Client: The target is a porin family protein, with this sequence: MHKILIPFLLISSTSVLANTVHISPEMKIGPYVGSGISGAGLQLGLTDTFGLDAVYLSYSHTSAQFLYLDNDRLKTYRIGAQKQLVNKPKMSLQLEAGWVEYEGKQSGLWSNDIRYSEATGASISAHWVISVTDNIAFRAGTDLNYIDRDKTFLPYDLTAMISTGVIFSF

The starting minibinder is: GPEAALQLVKDNPDNLVPSAFAGPLYLAADVVFKVNKRSPDETDEDVLKDVFKYFKVGLEITKYLDEQ

The predicted pose of the binder on its target:
């Protein structure tokens, strides 16, 4: 019975698209503070789900290169949720948890050898969200990654990045 | 420090929206600095304890704003 299903799907799709999509591009700075933009990311999910303001998946990619000798890449894969904490101004908190993948490439100044390293670890994030309209908000926060440094070219197990972004809800 | 972020919010009562964003961004910068520029004798546990203190200050800012 195509006639009944087609109108129902159109109504459902319209209803799902209205105030149901959470999409948030982001910019990351760090662990290479002072280098400007060091990475980018995206949140994609649903608003008003499970009694939360949003539930979403988060991906980010951070990379740095030093004189074409060293290259460190961090890719994060997190799940997250957003919940309103303050009504005026309207403020929410995002909390995320997941994992991080590290890829390192190191070339020595005195050696022709190139060294590669790969490792995984844990990743968490917290962002504060300030709503400007019903459809637009700003967020700022910190990512924190833990990777066994013995498996990386990094100086510490912990790395942190400043994360800021814009949230679109529609 | 984290006390400065809370004080920034308190010192700008007529500009709560900008202050509500600037405080958490200031805290985010403090966390990144603490993690990346630790003292040589600080362990990962010491750094994590300070990160949790910074998160607690963020919650204090949220509580302060909710009371206004």
């Amino acid at each position: 019975m195509h006639k009944i299903l087609i109108p129902f799907l159109l109504i459902s799709s319209t209803s799902v698209l209205a105030n149901t999509v959470h999409i948030s591009p982001e910019m990351k700075i760090g662990p290479y503070v002072g280098s400007g933009i060091s990475g980018a990311g995206l949140q994609l999910g649903l608003t008003d789900t499970f009694g939360l303001d949003a539930v979403y998946l988060s991906y980010s990619h951070t990379s740095a290169q030093f004189l074409y000798l060293d290259n460190d890449r961090l890719k994060t894969y997190r799940i997250g949720a957003q919940k309103q904490l303050v009504n005026k101004p309207k403020m929410s908190l995002q909390l995320e948890a997941g994992w991080v993948e590290y890829e390192g490439k190191q070339s020595g100044l005195w050696s022709n050898d190139i060294r590669y390293s790969e490792a995984t670890g844990a990743s968490i994030s917290a962002h504060w969200v300030i709503s400007v309209t019903d459809n637009i908000a700003f967020r700022a926060g910190t990512d924190l990654n833990y990777i066994d440094r013995d498996k990386t070219f990094l100086p510490y197990d912990l790395t942190a990045m400043i994360s800021t972004g814009v949230i679109f809800s529609f | 420090g984290p006390e400065a972020a809370l004080q920034l919010v308190k010192d700008n009562p007529d500009n709560l929206v900008p202050s509500a964003f600037a405080g958490p961004l200031y805290l985010a910068a403090d966390v990144v600095f603490k993690v990346n520029k630790r003292s040589p004798d600080e362990t990962d546990e010491d750094v994590l304890k300070d990160v949790f203190k910074y998160f607690k200050v963020g919650l204090e800012i949220t509580k302060y704003l909710d009371e206004q």

Consultant: Every structure and binding effect here, however plausible, is a prediction rather than a measurement.

Client: The first round mutates the binder with K37F and D66A. What happens?

Consultant: The pair ranks higher and becomes the current lead. In a binder loop, K37 has no steady partner, whereas F37 grazes target P31 and Y32. On helix 3, A66 rests against target V86, as D66 does. Binder T62 also trades packing against target W128 for a hydrogen bond to it. With both mutations arriving together, neither can take the credit.

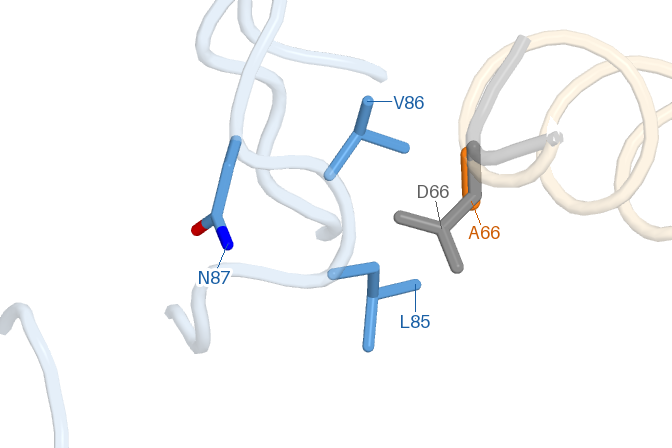
D66A near target L85, V86 and N87, with the old side chain gray, the new one orange and target residues blue. These views use one predicted model apiece and draw its polar contacts as dashes; a bond that most other predictions lack is treated as absent in the text.

Client: What about L65I, on helix 3?

Consultant: Computed binding goes up sharply, and the mutation is kept. Leucine meets target M91, while isoleucine reaches both M91 and P89. Binder V17 and L48 also pick up target P89 and L158, respectively. The two side chains are the same size, so isoleucine's branching near the backbone may suit this patch better.

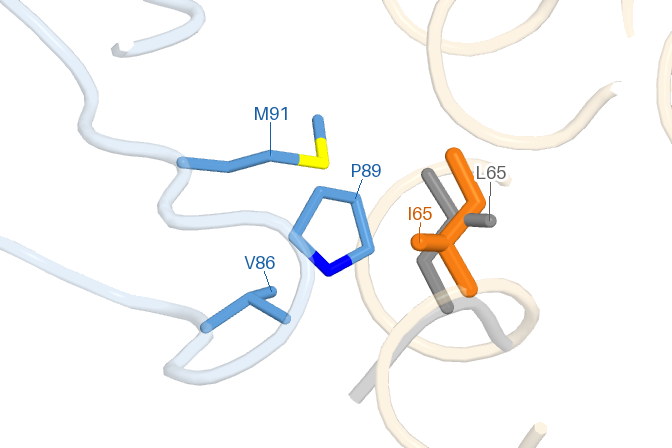
L65I beside target V86, P89 and M91.

Client: And V32I, on helix 2?

Consultant: It is inferior by the score, so V32 stays. Either residue touches target A160, M161 and I162, but binder F21 loses target A140, and binder A28 loses target G141. The extra carbon may nudge the helix away from the sheet.

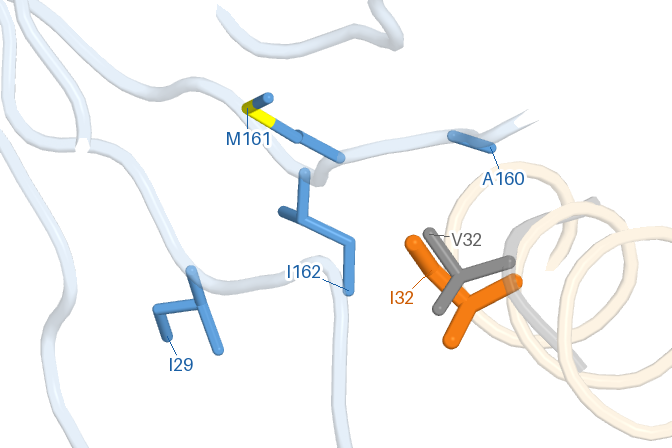
V32I with target I29, A160, M161 and I162.

Client: What does reverting the loop with F37K do?

Consultant: The ranking hardly moves, and the current lead keeps F37. Its ring now lies against target Y32 and V33, while lysine finds no lasting contact. Those ring contacts apparently add little.

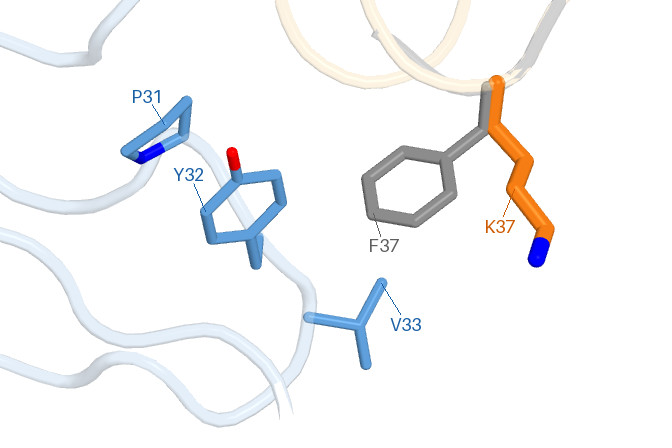
F37K near target P31, Y32 and V33.

Client: How does V31L fare, on helix 2?

Consultant: The predicted effect is positive, making this the current lead. Both residues lean on target T142. Elsewhere, binder L16 gains target P89, and binder A29 replaces A28 against target I162. The longer side chain may seat the helix better, even though binder R38 approaches the similarly charged target R149.

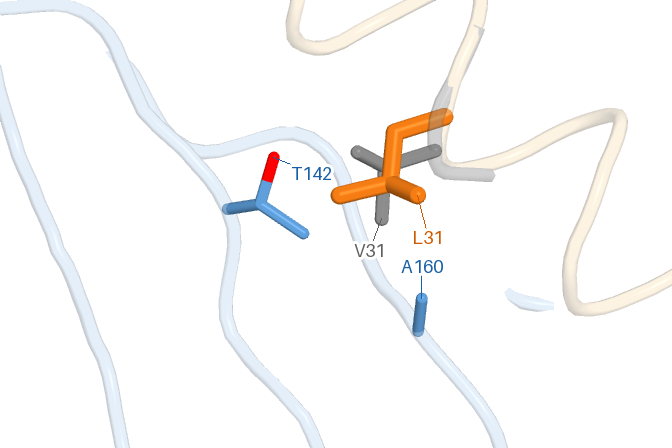
V31L beside target T142 and A160.

Client: What if this round restores leucine with I65L?

Consultant: It ranks far lower, so I65 stays. Isoleucine sits against target P89 and M91, whereas the leucine variant cannot be placed reliably on the target. That again suggests side-chain shape matters here, at least in this design.

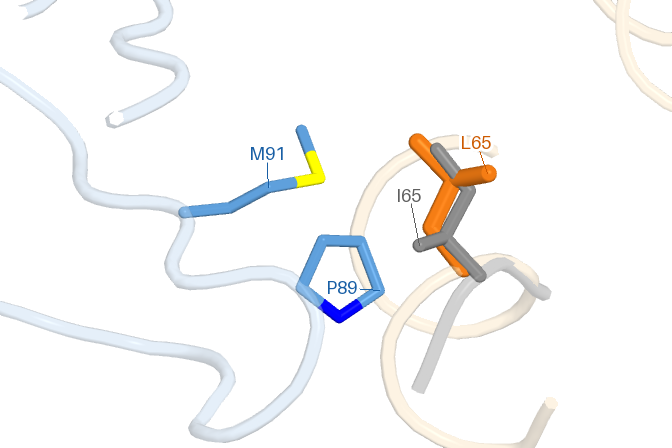
I65L laid onto the earlier design's pose, with target P89 and M91.

Client: What comes of A28L, on helix 2?

Consultant: Computed binding goes down steeply, and the mutation is dropped. Alanine lies against target G141, and with leucine no dependable bound arrangement emerges. Glycine has no side chain, so the helix can approach closely there, probably leaving too little room for leucine.

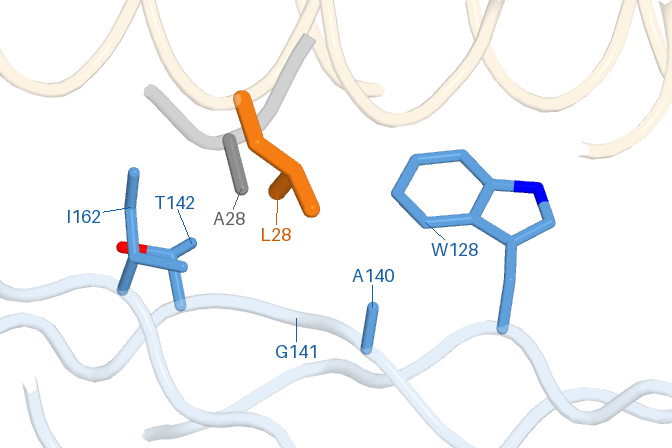
A28L among target W128, A140, G141, T142 and I162.

Client: And F33K together with F37K?

Consultant: The predicted effect is neutral, so the current lead stands. On helix 2, F33 touches target V33, while K33 has no stable partner. In the loop, K37 only brushes target Y32, where F37 rests. Neither ring seems essential.

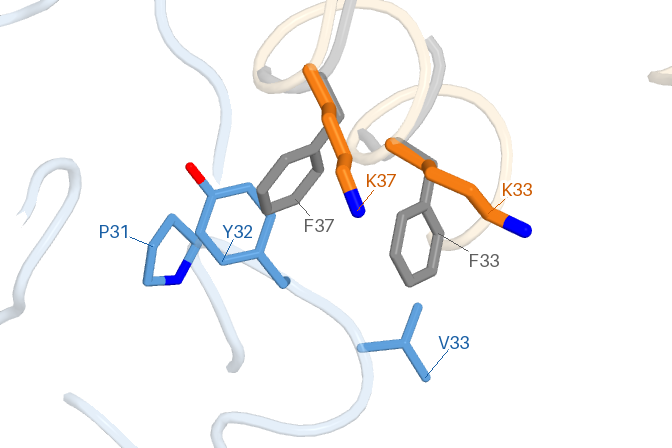
F33K and F37K near target P31, Y32 and V33.

Client: How about P24F, also on helix 2?

Consultant: It ranks about level and is not adopted. Phenylalanine keeps proline's contact with target W128 and adds M91. Binder V17, L59 and T62 gain contacts, but L16 and A20 lose theirs, so the changes may cancel.

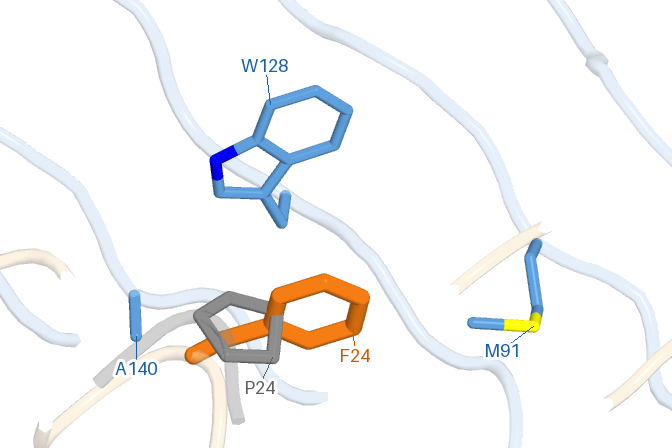
P24F with target M91, W128 and A140.

Client: What happens when A66D restores the aspartate?

Consultant: Computed binding is essentially unchanged, and A66 remains. Both residues touch target V86. Binder G58 and T62 lose their hydrogen bonds to target W128, while binder L59 settles against that ring, perhaps compensating. Neither first-round mutation matters much when undone alone, so that early gain stays unassigned.

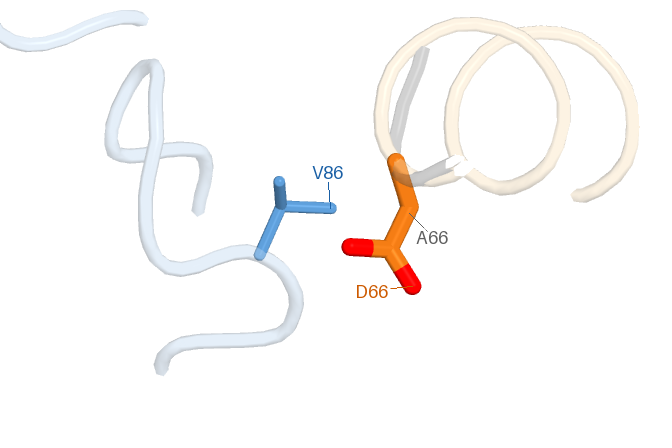
A66D beside target V86.

Client: And A66V at the same spot?

Consultant: This one is far inferior by the score and is discarded. Alanine contacts target V86, but the valine variant yields no trustworthy complex. Since aspartate is tolerated, size alone is an unlikely cause. Valine's branching near the backbone may crowd the site or weaken the helix.

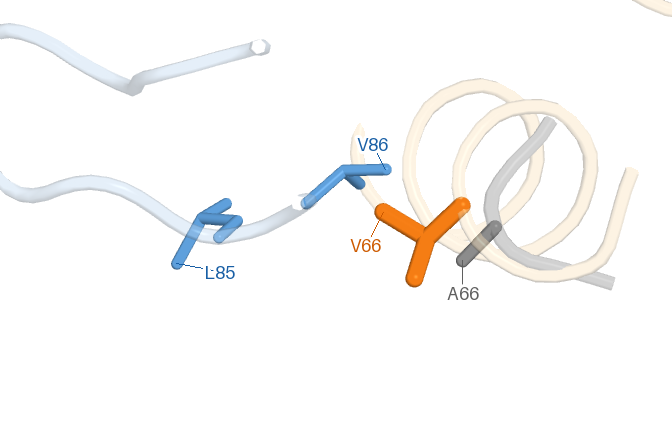
A66V laid onto the earlier design's pose, with target L85 and V86.

Client: What does T62V do, on helix 3?

Consultant: The predicted effect is strongly negative, so T62 is retained. Valine replaces threonine's hydroxyl with a methyl, keeping contact with target L85 but touching W128 without the hydrogen bond. Binder A20, L25 and A29 also lose contacts, though others form. That bond disappears harmlessly with A66D, so the wider shift may matter as well.

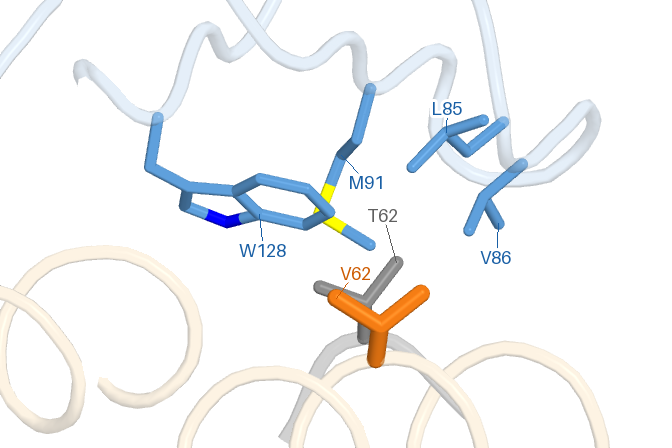
T62V among target L85, V86, M91 and W128.

Client: What about G58I, one helical turn away?

Consultant: It ranks much lower, and glycine stays. The G58 backbone hydrogen-bonds to target W128, whereas the isoleucine variant has no reliable placement. A bulky side chain plausibly blocks the close approach to that ring.

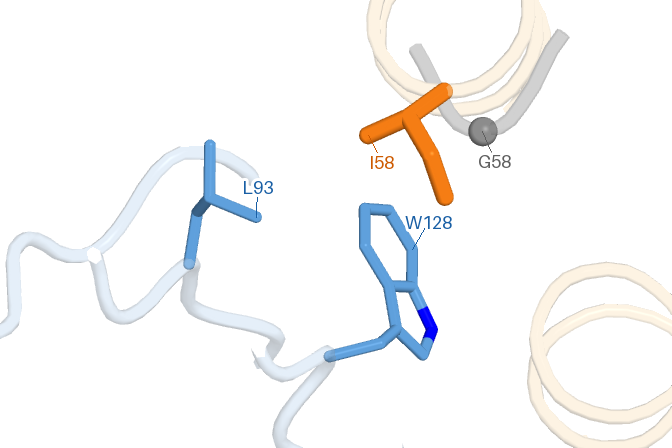
G58I near target L93 and W128.

Client: Does the charge reversal K53E change anything?

Consultant: Computed binding holds steady, and the current lead keeps K53. Neither residue at this helix 3 position consistently touches the target, which probably explains the indifference.

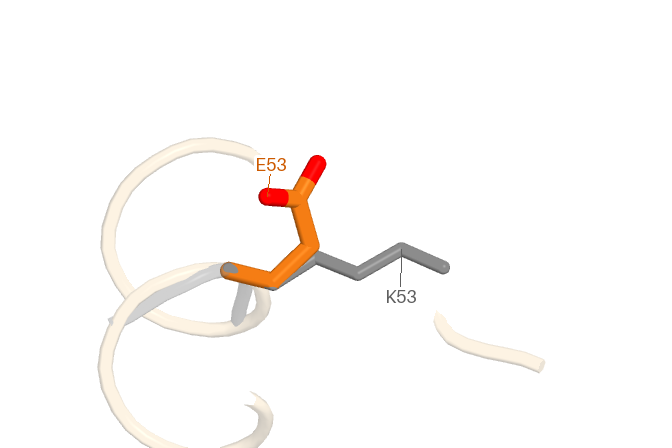
K53E, with no target residue close enough to be drawn.

Client: This round combines L31V and A66D. How does it compare?

Consultant: The pair is markedly inferior by the score and is set aside. Binder positions 31 and 66 still meet target T142 and V86, respectively, so their direct contacts don't explain it. The contacts that arrived with V31L revert, however. Since A66D alone is neutral, losing L31 is the likelier cause, though the mutations may compound each other.

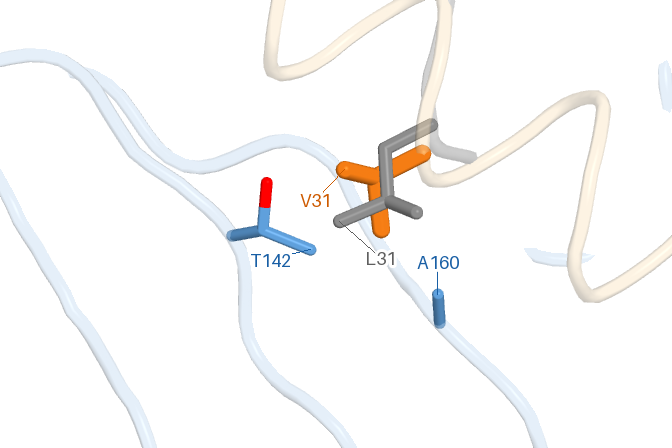
L31V beside target T142 and A160.

Client: And P24F with I65L?

Consultant: Together they rank about even with the current lead, which stays. L65 keeps target P89 but loses M91, while F24 extends beyond target W128 to M91 and I130. Given how poorly I65L fares alone, phenylalanine appears to compensate, possibly by covering M91 from the other helix.

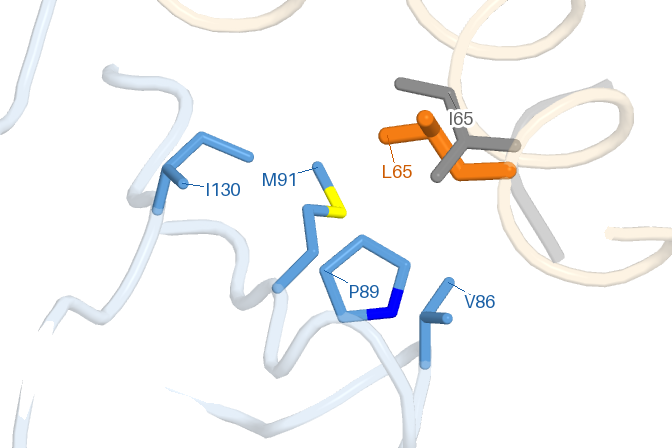
I65L with target V86, P89, M91 and I130.

Client: What does I65F give?

Consultant: Computed binding goes down a long way, so isoleucine is kept. Phenylalanine still touches target P89 and M91, but binder L16 and V17 lose P89, and binder F55 loses target A126. The larger ring may hold its partners at its neighbors' expense.

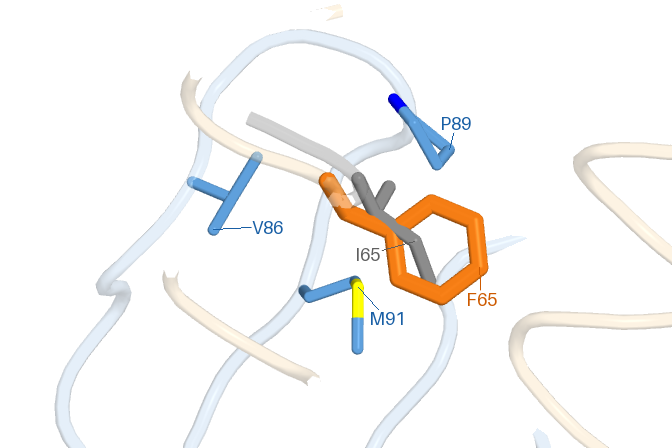
I65F beside target V86, P89 and M91.

Client: Which design is best overall?

Consultant: The current lead, carrying V31L, K37F, L65I and D66A. It ranks far higher than the start, and its interface is predicted with confidence. Its sequence is: GPEAALQLVKDNPDNLVPSAFAGPLYLAADLVFKVNFRSPDETDEDVLKDVFKYFKVGLEITKYIAEQ

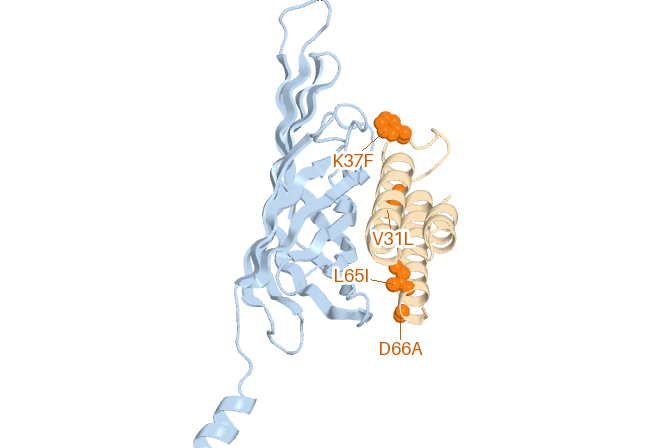
The whole final complex, with the target pale blue, the binder pale orange and side chains that differ from the start as orange spheres.

Client: So what does this target want from a binder?

Consultant: The predictions favor two helices laying closely fitted, mostly nonpolar side chains across the target's strands. On helix 2, binder F21 covers target I130 and F138 through A140, while binder V32 and V35 cover target L158 through I162. On helix 3, binder F55 meets target L93, L95, A126 and W128. F21, V35 and F55 are never mutated, so their importance is inferred from contacts alone.

Among the tested binder positions, the predictions prefer leucine at 31 against target T142, valine at 32, and isoleucine at 65 against target P89 and M91. They favor tiny residues where the binder comes close, with alanine at 28 facing target G141 and glycine at 58 facing target W128. At 62 they favor threonine, whose hydroxyl can form a hydrogen bond.

They argue against added bulk at binder positions 28, 32 and 58, valine at 62 or 66, and phenylalanine at 65. Leucine at 65 keeps pace only alongside F24. Positions 33, 37 and 53 accept charged residues with little predicted change. Extra hydrophobic bulk seems to help computed binding only where its shape fits and the neighboring contacts can accommodate it.